# Shaping a nanobody against a bacterial Trp-rich protein

An aspartate on a target loop sits at the heart of this site, where arginine, tryptophan and serine from the starting nanobody meet it. The target is a bacterial TIGR02450 family Trp-rich protein. All structures and outcomes here are a model's predictions, plausible but untested by experiment.

Target sequence: MPIDPHTLHGSKWTAVTPQQPEKHFMVVKVEHDAFDTRKVLRITLEAVWTHRRCTLPWRELMDEACWRHGWL

Starting nanobody: QVQLVESGGALVQPGGSLRLSCAASGFTSSINVMRWYRQAPGKEREWVAGINLVTGRTSYEDSVEGRFTISRDDARNTVYLQMNSLKPEDTAVYYCAAIVRTQSPGVPTYWGQGTQVTVSS

Folding the sequences together gives this model.
């Protein structure tokens, strides 16, 4: 899945194996390196229904075993 | 609780092949996704491959796609990483990780202790 990390803020994601009631997520925060401010490190996903947040390295959104792009 | 034990790490020459195993025990029916990660000296741990045990979907980080294959043996509660066409940049400690249905999707809950892979001529 081709992902440009600089487009991640506000992007929509679907958990492939939802853990109720958390199926749809949005990237609400993008963390950049403190010294190389163009380098994206981590993102924070927020579950649409519960507002629970989790933070993960941005490349892990490329893991299609866990995530699909869009709200499906 | 779930326990993960990796094995199969070795010293191999460039272009060689190696198969890693991750044996899961304990409450393994809770596992939705198994992943391989790796960590090279001086670098952060990075995702390599994943397999969804519910849907069968597999996925790979770009630099290993076409060379590495993740697979499973449900009877043995074991996941494999077949690594072909190995390069010196594949040198790392390889970790197995499990994502369980009772936790956040996409966030590993359990980790193995790692197995060393060294690709050197």
């Amino acid at each position: 899945m081709p992902i440009d990390p600089h487009t991640l803020h506000g992007s929509k994601w679907t958990a492939v194996t939802p853990q109720q009631p958390e199926k749809h997520f949005m990237v609400v925060k993008v963390e950049h390196d403190a010294f190389d401010t163009r380098k994206v490190l981590r993102i924070t996903l927020e579950a649409v229904w519960t507002h629970r947040r989790c933070t993960l390295p941005w490349r892990e959104l490329m893991d299609e075993a866990c995530w699909r792009h869009g709200w499906l | 609780q779930v326990q993960l034990v990796e094995s199969g790490g070795a010293l191999v020459q460039p272009g060689g092949s190696l198969r890693l195993s991750c044996a899961a025990s304990g409450f393994t029916s809770s596992i939705n996704v198994m992943r391989w990660y790796r960590q090279a000296p001086g670098k952060e741990r990075e995702w390599v491959a994943g397999i969804n045990l519910v849907t069968g979907r597999t996925s790979y980080e770009d630099s290993v796609e076409g060379r590495f294959t993740i697979s499973r043996d449900d009877a043995r509660n074991t996941v494999y990483l077949q690594m072909n066409s190995l390069k010196p940049e594949d040198t790392a400690v390889y970790y197995c990780a499990a994502i369980v249905r009772t936790q956040s999707p996409g966030v590993p809950t359990y980790w193995g202790q790692g197995t060393q892979v060294t690709v050197s001529s």

Numbering is sequential along each chain. Every candidate edits the parent sequence, meaning the best binder so far, in its binding loops: CDR1, CDR2 and CDR3.

## Arg101→Tyr

What happens when tyrosine replaces this CDR3 arginine?

Result: The candidate ranks far lower and is dropped. Binder Arg101 hydrogen-bonds to target Gln19 through its backbone, which tyrosine could also do. The contacts therefore do not explain why the candidate has no reliable placement.

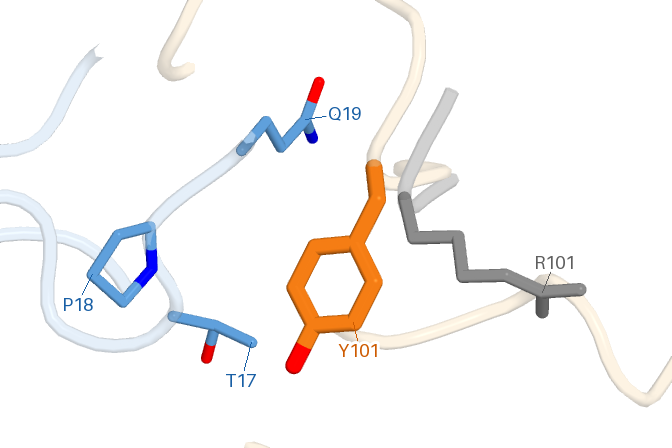
Arg101→Tyr overlaid on the parent's pose, with the old side chain gray, the new one orange, and target Thr17, Pro18 and Gln19 blue. These views use one predicted model apiece and draw its polar contacts as dashes; the discussion ignores those that don't recur across predictions.

## Val33→Leu and Ile99→Thr

How does a longer CDR1 side chain fare alongside a more polar one in CDR3?

Result: The pair is predicted to be very damaging and is discarded. Binder Val33 rests against target Ala65 and Cys66, and Ile99 grazes that cysteine. With the edits, the docking becomes uncertain. Leucine may crowd the patch, or threonine may unsettle CDR3.

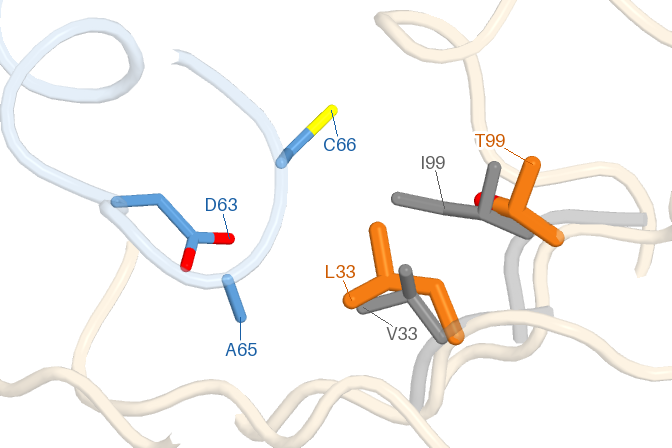
Val33→Leu and Ile99→Thr near target Asp63, Ala65 and Cys66.

## Thr102→Gly and Gln103→Arg

What do neighboring glycine and arginine do for CDR3?

Result: This candidate ranks higher and becomes the parent sequence. Binder Thr102 only brushes target Gln19, whereas Gly102 forms a backbone hydrogen bond to it. Arg103 keeps the backbone bond that glutamine makes there. Glycine's flexibility may let the loop settle closer, although neither edit is tested alone.

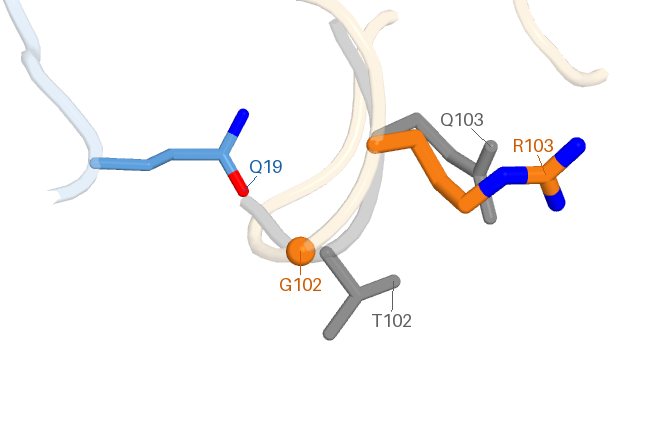
Thr102→Gly and Gln103→Arg beside target Gln19.

## Asn52→Ile

How does isoleucine compare with asparagine in CDR2?

Result: The edit is computed to be strongly unfavorable, so asparagine stays. Binder Asn52 lies against target Ala65 and hydrogen-bonds to its backbone and to target Thr17. Isoleucine's side chain cannot make such bonds, which probably explains why no convincing complex emerges.

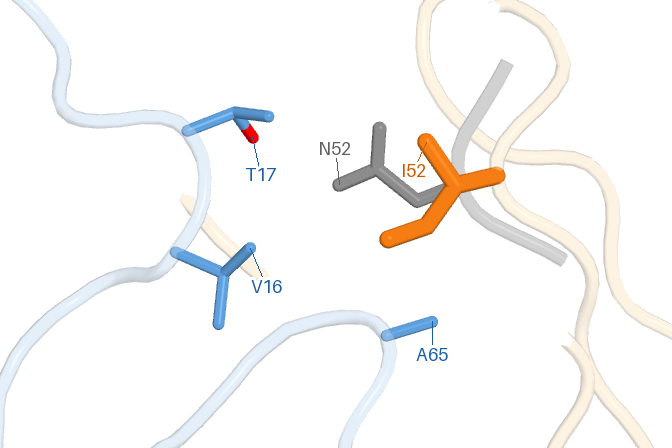
Asn52→Ile with target Val16, Thr17 and Ala65.

## Val54→Ala

What follows from trimming this CDR2 valine to alanine?

Result: The edit is predicted to be tolerated, with no gain, and the parent sequence stands. Binder Val54 skims target Thr17, while alanine makes no lasting contact. Binder Pro105 also leaves target Ala15. Neither contact appears essential.

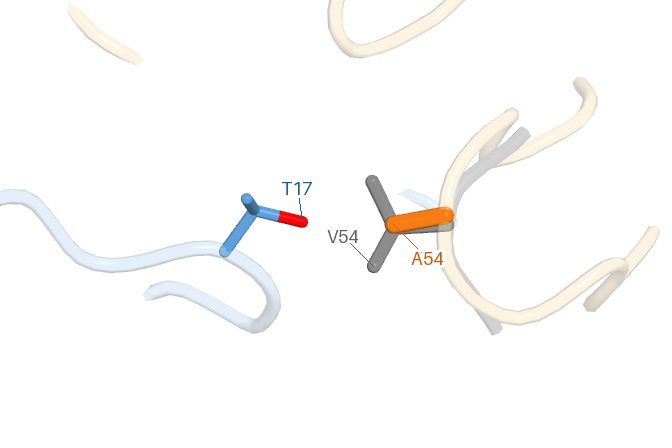
Val54→Ala next to target Thr17.

## Arg35→Tyr and Val54→Ser

What if CDR1 takes a tyrosine while CDR2 takes a serine?

Result: The pair ranks far lower and is set aside. Binder Arg35 forms salt bridges with target Glu60 and Asp63, while binder Val54 hardly reaches target Thr17. The candidate cannot be placed with confidence. Losing the positive charge is the likelier cause, though serine may contribute.

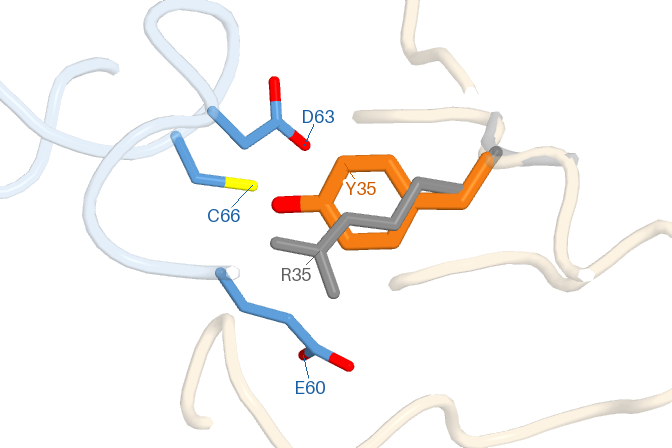
Arg35→Tyr overlaid on the parent's pose, near target Glu60, Asp63 and Cys66.

## Arg35→Ser

How does a small polar serine fare here, as the only edit?

Result: Serine is predicted to be severely damaging, and arginine remains. Short and neutral, it cannot replace the salt bridges to target Glu60 and Asp63, and no dependable binding mode appears. This isolated edit suggests that the acidic patch needs arginine's charge and reach.

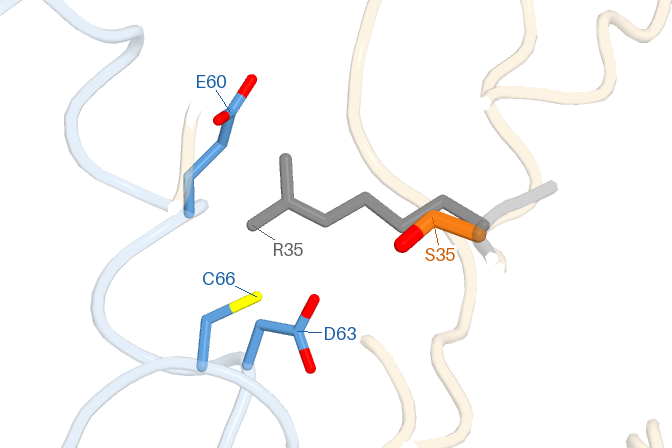
Arg35→Ser facing target Glu60, Asp63 and Cys66.

## Ser59→Val and Pro105→Arg

What comes of pairing valine in CDR2 with arginine in CDR3?

Result: Computed to be highly unfavorable, the pair is not kept. Binder Ser59 hydrogen-bonds to target Asp63, and binder Pro105 nestles against target Ala15 and Phe25. Valine removes the hydroxyl, while arginine brings charge to a nonpolar patch. Either could account for the candidate's uncertain placement.

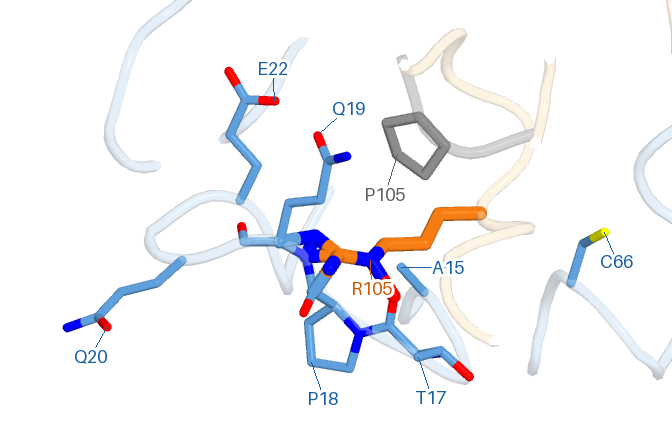
Pro105→Arg amid target residues including Ala15, Gln19 and Glu22.

## Arg35→Tyr and Gly50→Lys

What happens if the positive charge moves from CDR1 to CDR2?

Result: The candidate ranks far below the parent sequence, which stays. Tyrosine gives up the salt bridges to target Glu60 and Asp63, and lysine does not restore a trustworthy pose. Binder Gly50 lightly touches target Asp63 and Ala65, so a long side chain there may also lack room.

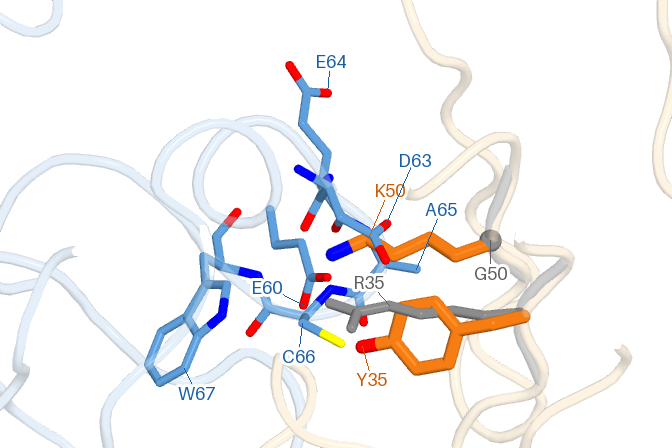
Arg35→Tyr and Gly50→Lys overlaid on the parent's pose, near target Glu60, Asp63 and Ala65.

## Ser59→Asn

Does it matter which polar side chain occupies this CDR2 position?

Result: Asparagine ranks lower, so serine is retained. Binder Ser59 hydrogen-bonds to target Asp63 and presses against it and Glu64. Asparagine still meets Glu64 but bonds to the backbone of target Met62 instead, and binder Pro105 loses target Ala15. The shorter serine seems better matched to Asp63.

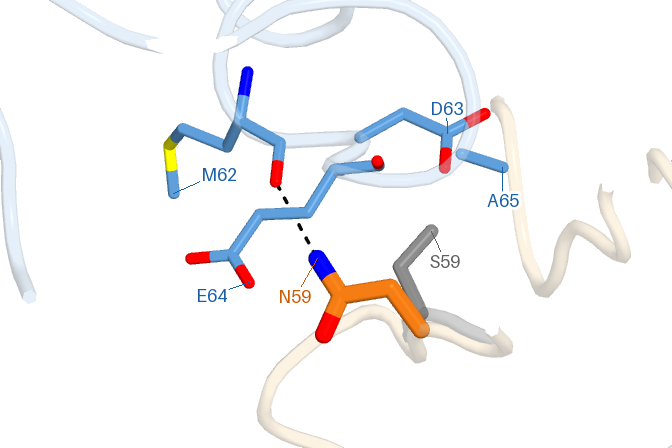
Ser59→Asn alongside target Met62, Asp63 and Glu64.

## Val54→Thr and Ser104→Phe

How do a hydroxyl in CDR2 and an aromatic ring in CDR3 work out?

Result: The pair is predicted to be advantageous, and both edits enter the parent sequence. Binder Ser104 only grazes target Gln19 and Cys54, but phenylalanine lies against target Phe25, Arg52, Arg53 and Cys54. Such a ring suits aromatic neighbors and the hydrocarbon stems of arginines. Binder Thr54 loses valine's faint touch on target Thr17. The ring plausibly drives the gain, but its effect is not isolated.

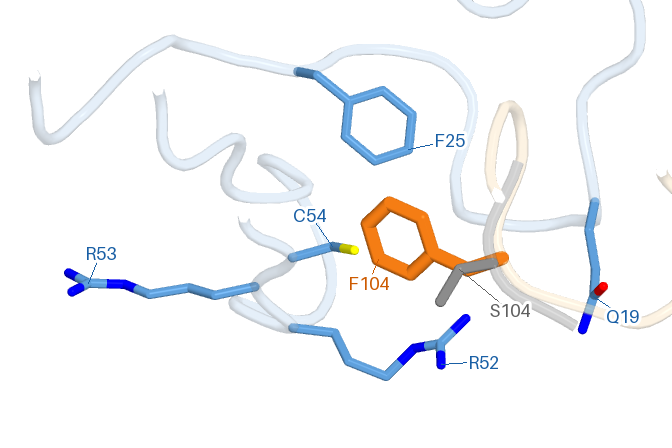
Ser104→Phe among target Phe25, Arg52, Arg53 and Cys54.

## Ser59→Lys and Gly102→His

What is the effect of lysine in CDR2 together with histidine in CDR3?

Result: The combination is computed to be very unfavorable and is dropped. Binder Lys59 gains a salt bridge to target Glu64 but loses serine's hydrogen bonds to target Asp63 and the Glu64 backbone. Binder His102 lacks glycine's backbone bond to target Gln19. The new charge pair apparently cannot repay those losses.

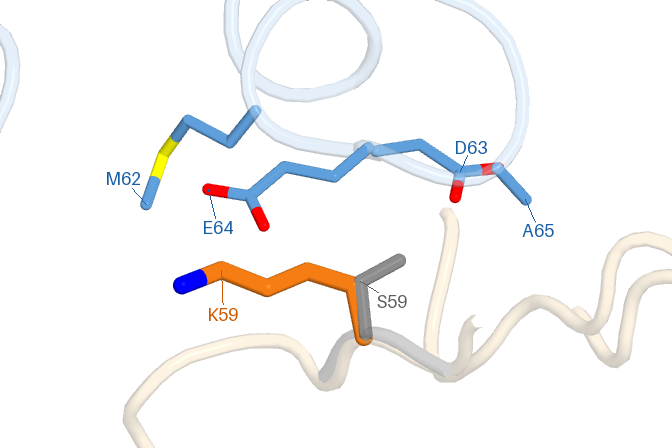
Ser59→Lys near target Asp63 and Glu64.

## Gly102→Tyr and Phe104→Asp

What if CDR3 carries its ring earlier and takes on an acid?

Result: This candidate ranks much lower, leaving the parent sequence unchanged. Binder Tyr102 keeps the backbone bond to target Gln19, while binder Asp104 trades broad packing for a salt bridge to target Arg52. Elsewhere, binder Asn32 gains a hydrogen bond to target Thr17, and binder Glu44 loses a salt bridge to target Arg42. The lost packing is a reasonable suspect, though tyrosine may also restrict the loop.

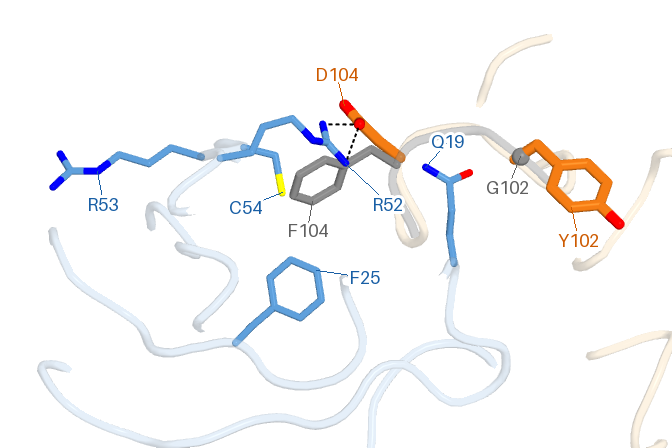
Gly102→Tyr and Phe104→Asp with target Gln19, Phe25 and Arg52.

## Arg57→Thr and Ser59→Ile

How does CDR2 respond to these branched side chains?

Result: They are predicted to be highly damaging, and neither is kept. The edits remove binder Arg57's salt bridge to target Glu64 and the serine hydroxyl near target Asp63. No reliable arrangement is found, perhaps because too little polar contact with this acidic loop remains.

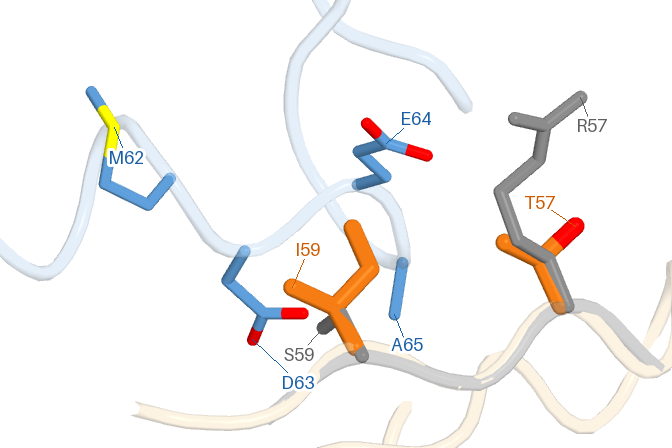
Arg57→Thr and Ser59→Ile overlaid on the parent's pose, beside target Asp63 and Glu64.

## Arg57→Tyr and Arg101→Asn

What follows when arginines in CDR2 and CDR3 become neutral residues?

Result: The candidate ranks far lower and is discarded. Binder Arg57 pairs with target Glu64, despite the like charge of target Arg68 nearby. The candidate docks differently, with its Tyr57 hydrogen-bonding to the backbone of target Arg59 and leaning on target Met62 and Asp63. Binder position 101 has no stable contact either way, so the lost salt bridge is the more plausible cause.

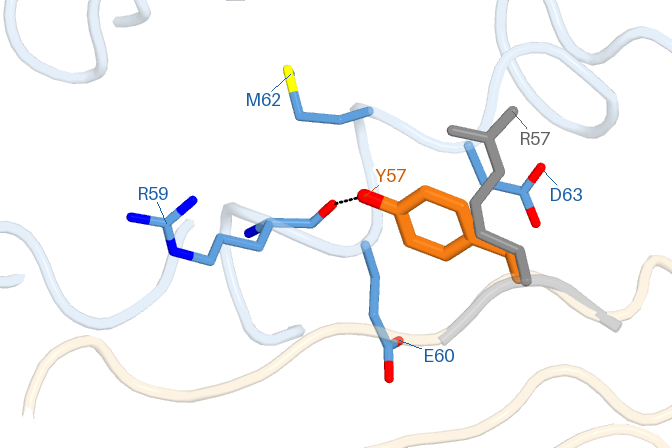
Arg57→Tyr with the parent overlaid on the new pose, near target Arg59, Met62 and Asp63.

## Thr58→Ile and Arg101→Glu

What about isoleucine in CDR2 plus a charge reversal in CDR3?

Result: The pair ranks about level with the parent sequence and is not adopted. Neither original residue holds a steady target contact, nor does the isoleucine. Binder Glu101 just reaches target Gln19, and binder Arg57 picks up target Val16. Positive charge at position 101 thus looks dispensable.

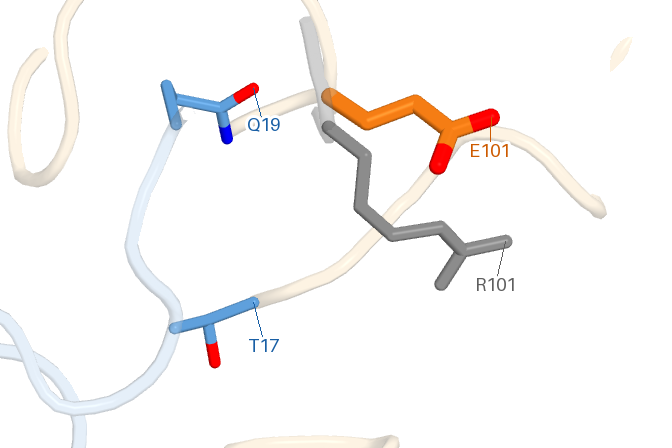
Arg101→Glu near target Thr17 and Gln19.

## Gly106→Pro

How does stiffening CDR3 with proline play out?

Result: The edit is computed to be roughly neutral, and glycine stays. Binder Gly106 brushes target Glu60, Cys66 and Trp67, whereas proline sits against Trp67. Binder Phe104 gains target Glu22, but binder Gly102 loses its bond to target Gln19, and binder Pro105 trades target Ala15 and Phe25 for Cys54. Gains and losses seem to cancel.

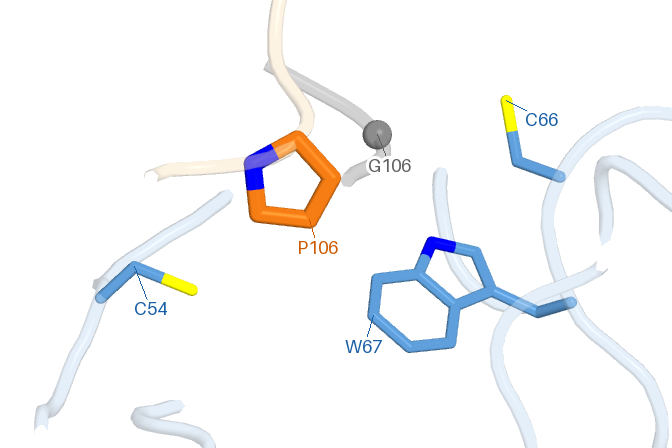
Gly106→Pro beside target Cys54, Cys66 and Trp67.

## Thr55→Val

What does swapping a hydroxyl for a methyl do in CDR2?

Result: The edit is computed to be favorable and is carried forward. Binder Thr55 has no persistent target contact, while valine lightly meets target Val16. Target Thr17 also gains a hydrogen bond from binder Asn32 and packing from binder Thr54. The benefit may be indirect, through better seating of neighboring residues.

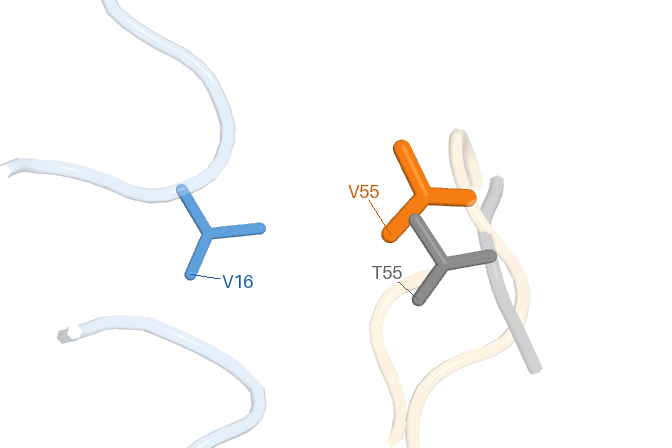
Thr55→Val next to target Val16.

## What the target wants

The best design combines Val54→Thr, Thr55→Val, Thr102→Gly, Gln103→Arg and Ser104→Phe. It ranks far higher than the start, and its interface is predicted with moderate confidence.

Final nanobody: QVQLVESGGALVQPGGSLRLSCAASGFTSSINVMRWYRQAPGKEREWVAGINLTVGRTSYEDSVEGRFTISRDDARNTVYLQMNSLKPEDTAVYYCAAIVRGRFPGVPTYWGQGTQVTVSS

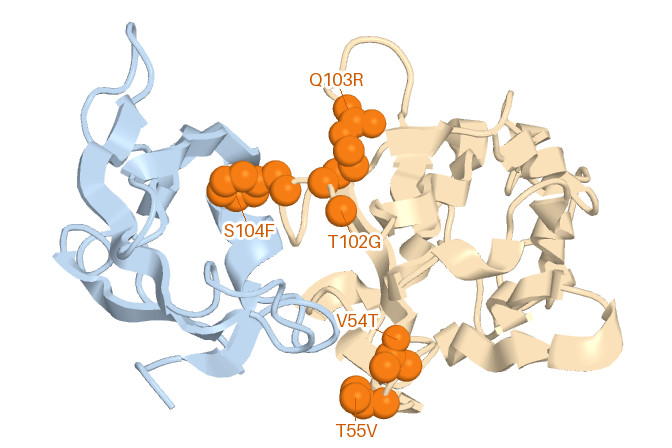
The final complex, with the target pale blue, the binder pale orange, and side chains that differ from the start as orange spheres.

Around the target's acidic Glu60, Asp63 and Glu64, the predictions favor binder Arg35 for charge and a small hydrogen-bonding Ser59, probably supported by Arg57. Binder framework residues Tyr37 and Trp47 also contact this patch, though neither is varied. Binder Asn52 supplies the polar link to target Thr17 and Ala65, and valine is preferred to threonine at nearby position 55.

In CDR3, the predictions favor a backbone that reaches target Gln19, as with binder Gly102 and Arg103, and nonpolar rings at positions 104 and 105 around target Phe25. They disfavor neutralizing binder position 35, making 52 nonpolar, enlarging 59 or placing tyrosine at 101. They also disfavor candidates that gain a salt bridge at the cost of existing hydrogen bonds or broad packing.